The target is a bacterial SagB-type dehydrogenase domain-containing protein. Its site combines helical residues with two loops and offers a nanobody a phenylalanine, accessible backbone and several acidic side chains.

Target sequence: MYPLQLYLVVGTVQDLTPGVYGYHPDRHHLVLIQRSDRRNLLASAAFGQDWLANAAAIVVFAADYNRTTRKYGESGKRYVHMKAGHAGQNLFLQAGALDLITVIVGDFDDEEIANVLGLPVQEQSLILMPIGRKQ

Starting nanobody: QVQLVESGGGLVQAGGSLRLSCAASGFTSSNPYSRWYRQAPGKEREWVAAITYDRGSTYYADSVKGRFTISRDNAKNTVYLQMNSLKPEDTAVYYCNVVERLGPGDWEKYWGQGTQVTVSA

Predicted starting complex, target first:
């Protein structure tokens, strides 16, 4: 099973209502989890990293470590971290191809991020990646 | 050794104003990050506002934007929340929160004891 769960925090994206969405890869669609623009909450949880409040959207990579460690033992956390790095790099490349910019944000209050996104108790956020236009 | 002391709460009529203070001491960090939260009876604690150390960046919850202003006096290690146009739904215990960042991935958060704000109709 793929260890990552993807969320999208939407601010100003054409034709998409602001909110927190979960990505469902099997159906290639987004499911609304939390209403309203939560970018300010996310920026607060990430210690005032301004880009998060002003980005068009933020992609969040989360994981359930327990599911992966059950299957792969102690190496499971390493595999999750490598997958997160790979997924982040893929997003970085795709953003560049679309003439967009992003950065990796890995320093935040984990408990507050979970509250902002409405994460299940078994999931932890690993990486936040704000997406925006080139300056 | 870290202490946060809130003050300035009280009873006020709707439309009134209060200014909350959070005096901080015992930090060793050069880049503390300050937040205000509130908790109404029977509800979860909710974020209200935040300010960075350099006072260049402030953030507000939608429910208070335009009415509340967070500010900081670095010489006094004190963070303020100016609350204007208060409404009964602003009634809550208000908590100061500070994040002390000690290095990459190395941070601690601290909470004050809270100060009661009651807004009467």
């Amino acid at each position: 099973m793929y260890p990552l769960q993807l969320y999208l925090v939407v601010g100003t994206v054409q034709d998409l209502t602001p909110g927190v969405y979960g990505y469902h890869p099997d159906r290639h669609h987004l499911v609304l989890i939390q209403r309203s623009d939560r970018r300010n909450l996310l920026a607060s949880a990430a210690f005032g990293q301004d880009w998060l409040a002003n980005a068009a959207a933020i992609v969040v990579f989360a994981a359930d470590y327990n599911r992966t460690t059950r299957k792969y033992g102690e190496s499971g956390k390493r595999y999750v971290h490598m997958k997160a790095g790979h997924a982040g790099q893929n997003l970085f490349l795709q953003a560049g191809a679309l003439d967009l910019i992003t950065v990796i944000v890995g320093d935040f209050d984990d408990e507050e991020i979970a509250n902002v996104l409405g994460l299940p108790v078994q999931e932890q956020s690993l990486i936040l990646m704000p997406i925006g236009r080139k300056q | 050794q870290v202490q946060l002391v809130e003050s300035g709460g009280g009873l006020v009529q709707a439309g009134g104003s209060l200014r909350l203070s959070c005096a901080a001491s015992g930090f060793t960090s050069s880049n503390p990050y300050s937040r205000w939260y509130r908790q109404a009876p029977g509800k979860e604690r909710e974020w209200v506002a935040a300010i960075t150390y350099d006072r260049g960046s402030t953030y507000y919850a939608d429910s208070v934007k335009g009415r509340f202003t967070i500010s900081r006096d670095n010489a006094k290690n004190t963070v303020y929340l100016q609350m204007n146009s208060l409404k009964p739904e602003d009634t809550a215990v208000y908590y100061c929160n500070v994040v002390e960042r000690l290095g990459p991935g190395d941070w601690e958060k601290y909470w004050g004891q809270g100060t009661q704000v009651t807004v009467s109709a």

All structures and outcomes here are computed predictions, and none has been confirmed by experiment. Residues are numbered sequentially along each chain, not by an antibody scheme. Swaps are always in the binder, and each mutant is built on and compared with the incumbent, the best design so far.

R35N+S57P alters two polar contacts: the salt bridge from R35 in CDR1 to target D109, and the hydrogen bond from S57 in CDR2 to target D50. Predicted binding is greatly reduced, and no reliable pose emerges. Either the lost charge or proline's backbone constraint could be responsible.

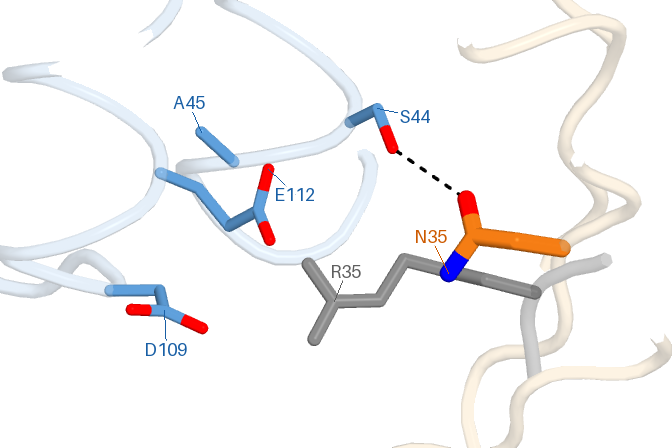
R35N near target S44, A45, D109 and E112, with the old side chain gray, the new one orange and target residues blue. Throughout, dashed lines are the polar contacts of just the one model drawn; the text counts only contacts that most of the models share.

Y33S+S57T pairs another swap opposite target D50 with one at CDR1's Y33, which lies against target S44, F47 and G48 and hydrogen-bonds to the backbone of S44 and G48. The mutant scores far below the incumbent and cannot be placed with confidence. Serine is probably too small to replace the ring.

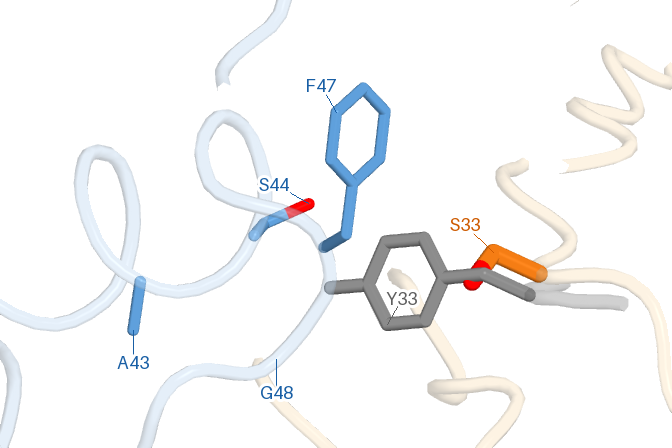
Y33S beside target A43, S44, F47 and G48.

Y33W+T52Y enlarges both Y33 and CDR2's T52, which share contact with target G48. Predicted affinity is much lower. The binding geometry is uncertain, though two larger rings may crowd this loop.

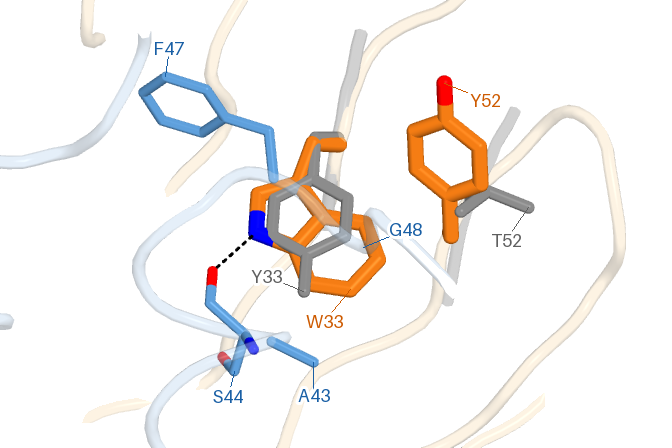
Y33W+T52Y with target A43, S44, F47 and G48.

Y33D+W107A replaces two rings that touch target F47. W107, in CDR3, also meets target F108 and D109 and hydrogen-bonds to the F108 backbone. The pair is predicted to be very harmful. No dependable complex results, plausibly because so much aromatic packing is removed.

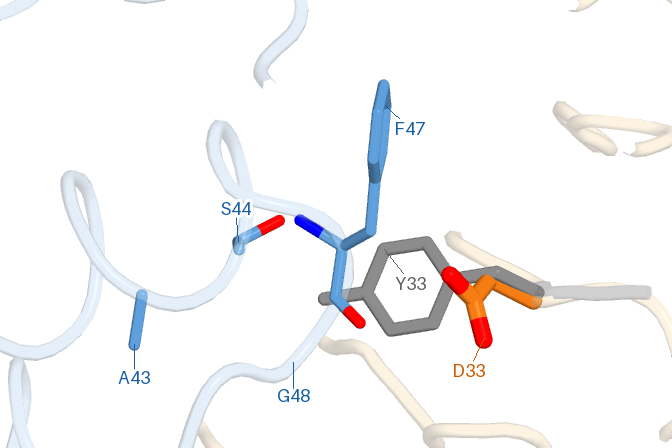
Y33D, overlaid on the earlier pose, with target A43, S44, F47 and G48.

T52F+G105R changes the threonine against target G48 and a CDR3 glycine that grazes target D107. Predicted binding is essentially unchanged, and the incumbent stays. F52 covers target S44, F47 and G48, while R105 bonds to the backbone of target G106 and F108 and pairs with target D110. Binder Y33 loses its backbone hydrogen bonds and R35 shifts from target D109 to E112, so gains and losses may cancel.

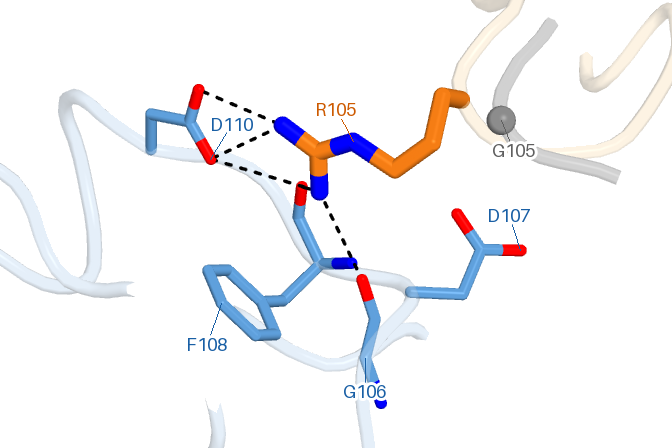
G105R with target G106, D107, F108 and D110.

Y33W+R35S swaps the tyrosine on target S44, F47 and G48 along with the arginine paired to target D109. This mutant is predicted to bind far worse and has no trustworthy pose. Added bulk, lost charge or both may be at fault.

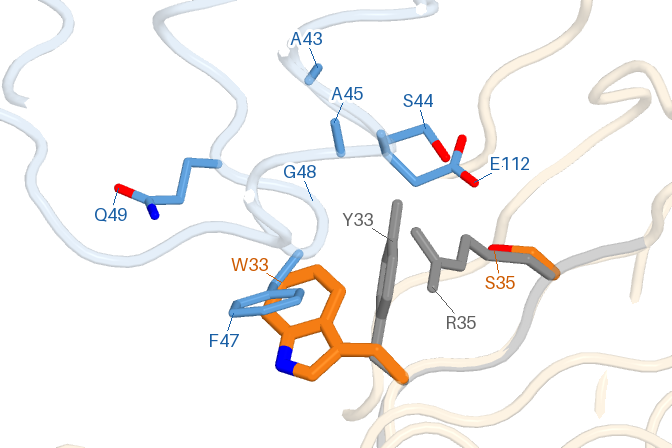
Y33W+R35S, overlaid on the earlier pose, with target A43, S44, A45, F47, G48, Q49 and E112.

In N31I+R101K, the CDR1 asparagine has no steady partner, whereas CDR3's R101 rests on target F47 and forms a salt bridge with target D107. Predicted affinity is lower. K101 keeps the bridge but leaves the ring, suggesting that arginine's flat guanidinium supplies packing as well as charge. Binder Y33 and W107 each lose a bond to the target backbone, although R55 gains bonds to target G48 and D50.

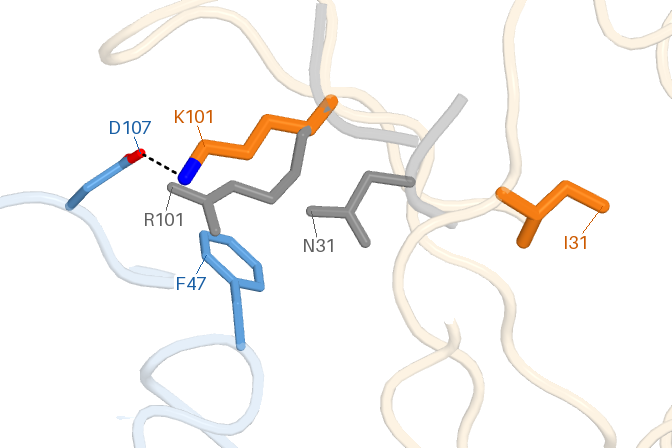
N31I+R101K with target F47 and D107.

G105N+K109R changes the glycine near target D107 and a CDR3 lysine that pairs with target D109 and E111. Predicted binding is sharply reduced, leaving the pose unresolved. Since charge is preserved, arginine's shape or the loss of glycine's flexibility may matter.

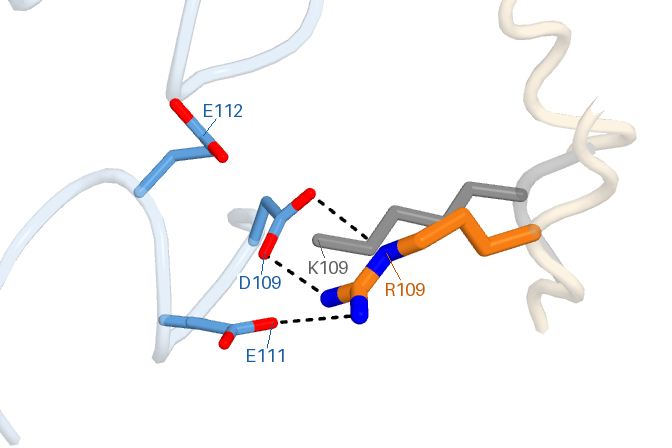
K109R near target D109, E111 and E112.

W107R+K109R puts arginine in place of both that lysine and the tryptophan on target F47, F108 and D109. It scores far below the incumbent, with no convincing placement. Extra positive charge apparently does not suffice, even facing an acidic patch.

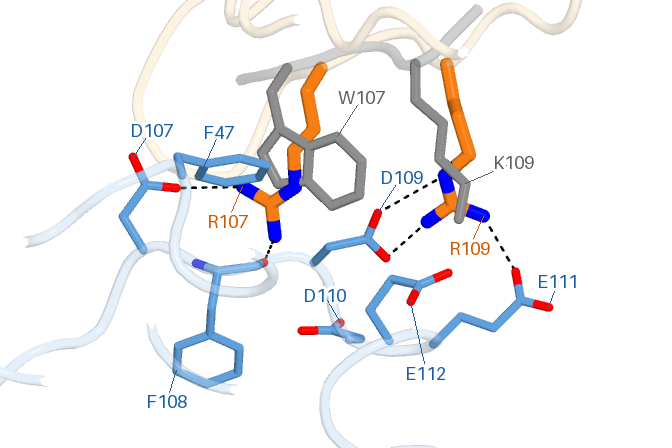
W107R+K109R with target F47 and D107 through E112.

A50H+S57Y enlarges two CDR2 residues, an alanine brushing target S44 and the serine bonded to target D50. The swaps are predicted to be harmless but bring no gain, and are not kept. H50 settles against target A43 and S44, while Y57 only skims target D50. Binder R35 moves from target D109 to S44 and E112, and framework Y37 loses target E112, in what looks like an even trade.

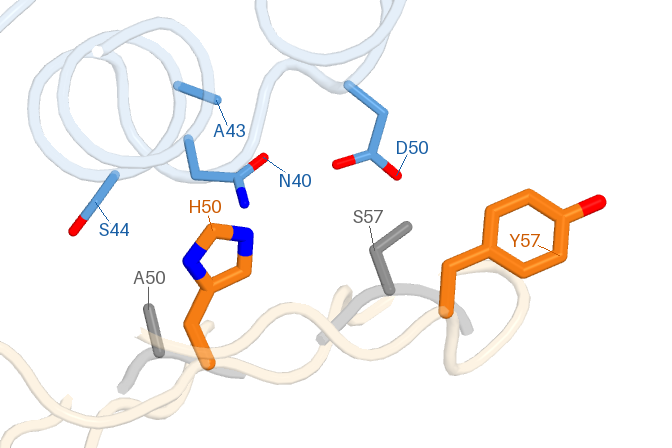
A50H+S57Y with target N40, A43, S44 and D50.

D106N+W107H neutralizes a CDR3 aspartate with no steady contact and shrinks the ring on target F47, F108 and D109. Predicted binding is improved, and this mutant becomes the incumbent. H107 retains only the packing on target F47, and binder Y59 gains target S44 while a few other contacts lapse. The contacts do not explain the gain, though removing a negative charge near an acidic surface may help.

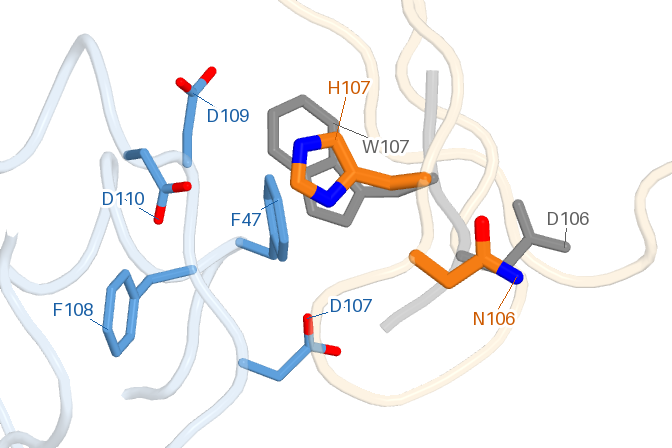
D106N+W107H with target F47, D107, F108, D109 and D110.

Y33F+P104D removes the hydroxyl of Y33, now hydrogen-bonded to both backbone and side chain of target S44, and replaces a CDR3 proline lacking a steady partner. The mutant is predicted to bind worse. F33 keeps the packing without the hydrogen bonds. That loss is a plausible cause, but so is a new carboxylate near the target's acidic loop.

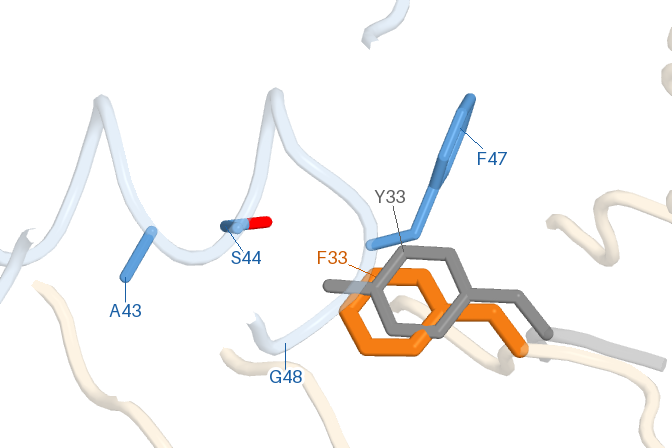
Y33F beside target A43, S44, F47 and G48.

D54E+H107R lengthens a CDR2 aspartate with no stable contact and replaces the histidine on target F47. Predicted affinity is much lower. Yet R107 still touches F47, pairs with target D107 and bonds to the target F108 backbone, while E54 stays unengaged. These contacts leave the drop unexplained.

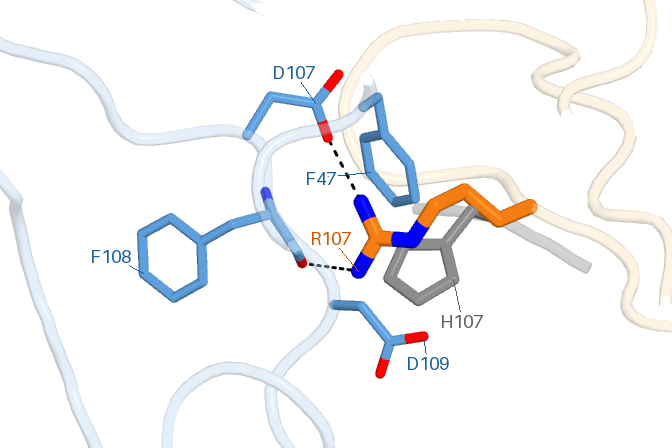
H107R with target F47, D107, F108 and D109.

R55G+L102Y changes residues in CDR2 and CDR3 that have no lasting contact with the target. The pair is predicted to be helpful and is carried forward. Neither new residue engages the target, but binder P104 now lies against target G106. An indirect effect on loop shape is possible.

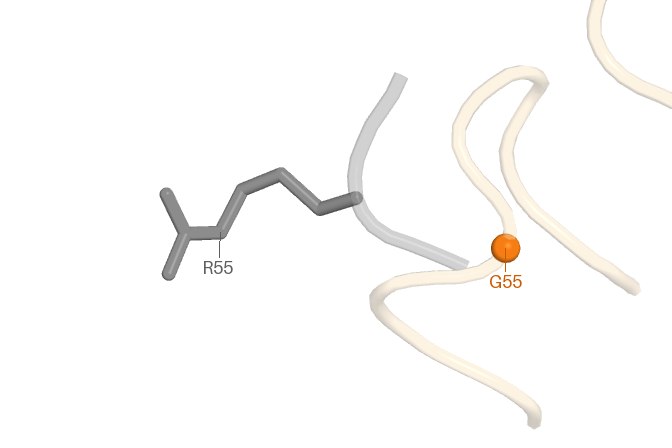
R55G, with the old binder laid onto the new pose and no target residue close enough to draw.

Y33L+T52W replaces the tyrosine bonded to target S44 and a threonine now just grazing target F47 and G48. Predicted binding is greatly reduced, with no reliable pose. Leucine cannot supply tyrosine's hydrogen bonds, and tryptophan may be hard to accommodate.

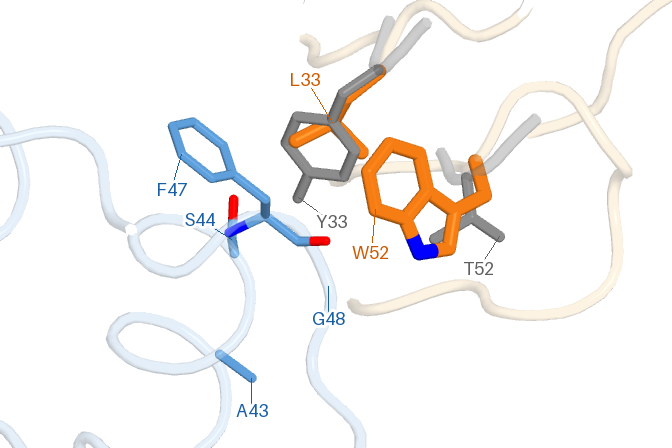
Y33L+T52W with target A43, S44, F47 and G48.

R101K+K109H alters the arginine on target F47 and D107 and the lysine paired with target D109. The mutant scores far below the incumbent. K101 keeps both contacts this time, so lost ring packing cannot be a general explanation for lysine's showing. H109 scarcely reaches target D109, and binder P104 leaves target G106, either of which may contribute.

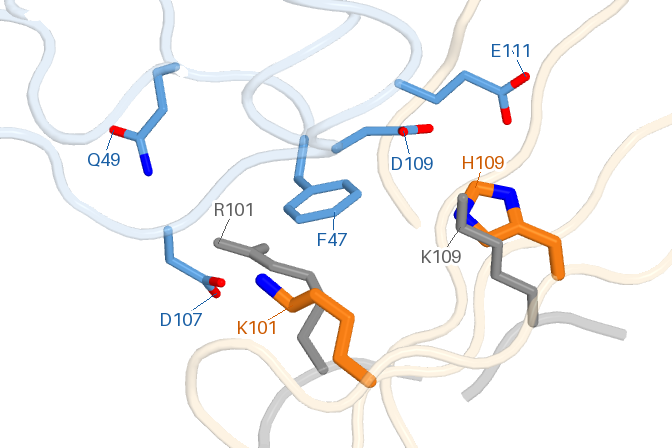
R101K+K109H with target F47, Q49, D107, D109 and E111.

S57N+K109Y swaps a serine now only lightly touching target G48 and D50, together with the lysine bridged to target D109. Predicted affinity is higher, and both swaps are kept. N57 packs against target D50 and Y109 against target D109. Packing can apparently stand in for that salt bridge, although neither swap can be credited alone.

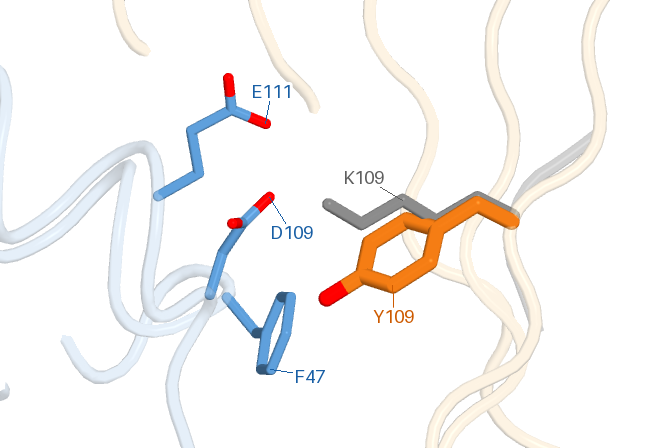
K109Y with target F47, D109 and E111.

The best design is therefore R55G+S57N+L102Y+D106N+W107H+K109Y. It is predicted to bind far better than the start, and its interface is modelled with confidence.

Final sequence: QVQLVESGGGLVQAGGSLRLSCAASGFTSSNPYSRWYRQAPGKEREWVAAITYDGGNTYYADSVKGRFTISRDNAKNTVYLQMNSLKPEDTAVYYCNVVERYGPGNHEYYWGQGTQVTVSA

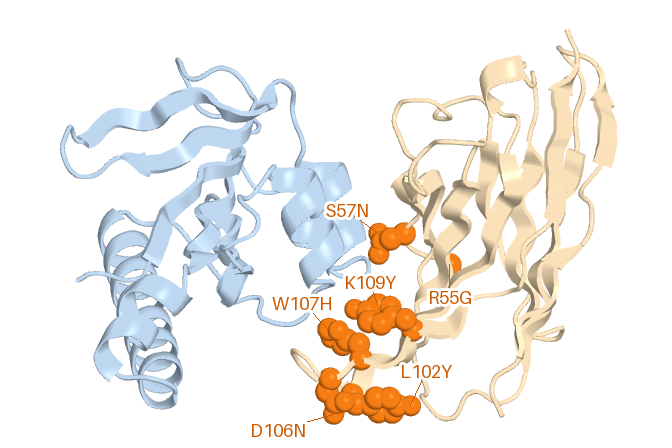
The whole final complex, with the target pale blue, the binder pale orange and side chains that differ from the start as orange spheres.

The predictions favor a binder that surrounds target F47, here with Y33, V99, R101 and H107, and meets the nearby acids with polar groups. Binder R35 pairs with target D109, while Y37, Y59 and H107 hydrogen-bond to target E112, D50 and D107 respectively. Framework W47 covers target L41 and S44. On the binder, the preferred choices are tyrosine at 33 for its ring and its bonds to target S44, arginine at 35 and 101, and a compact aromatic at 107 beside a neutral 106. Asparagine at 57 with tyrosine at 109 is also favored, as is glycine at 55 with tyrosine at 102 outside the direct contacts.

The predictions argue against replacing binder Y33 or R35, against lysine at 101, alanine or arginine at 107, and arginine or histidine at 109, and perhaps against acidic residues at the CDR3 tip. Because every swap came with a partner, each of these preferences remains an inference.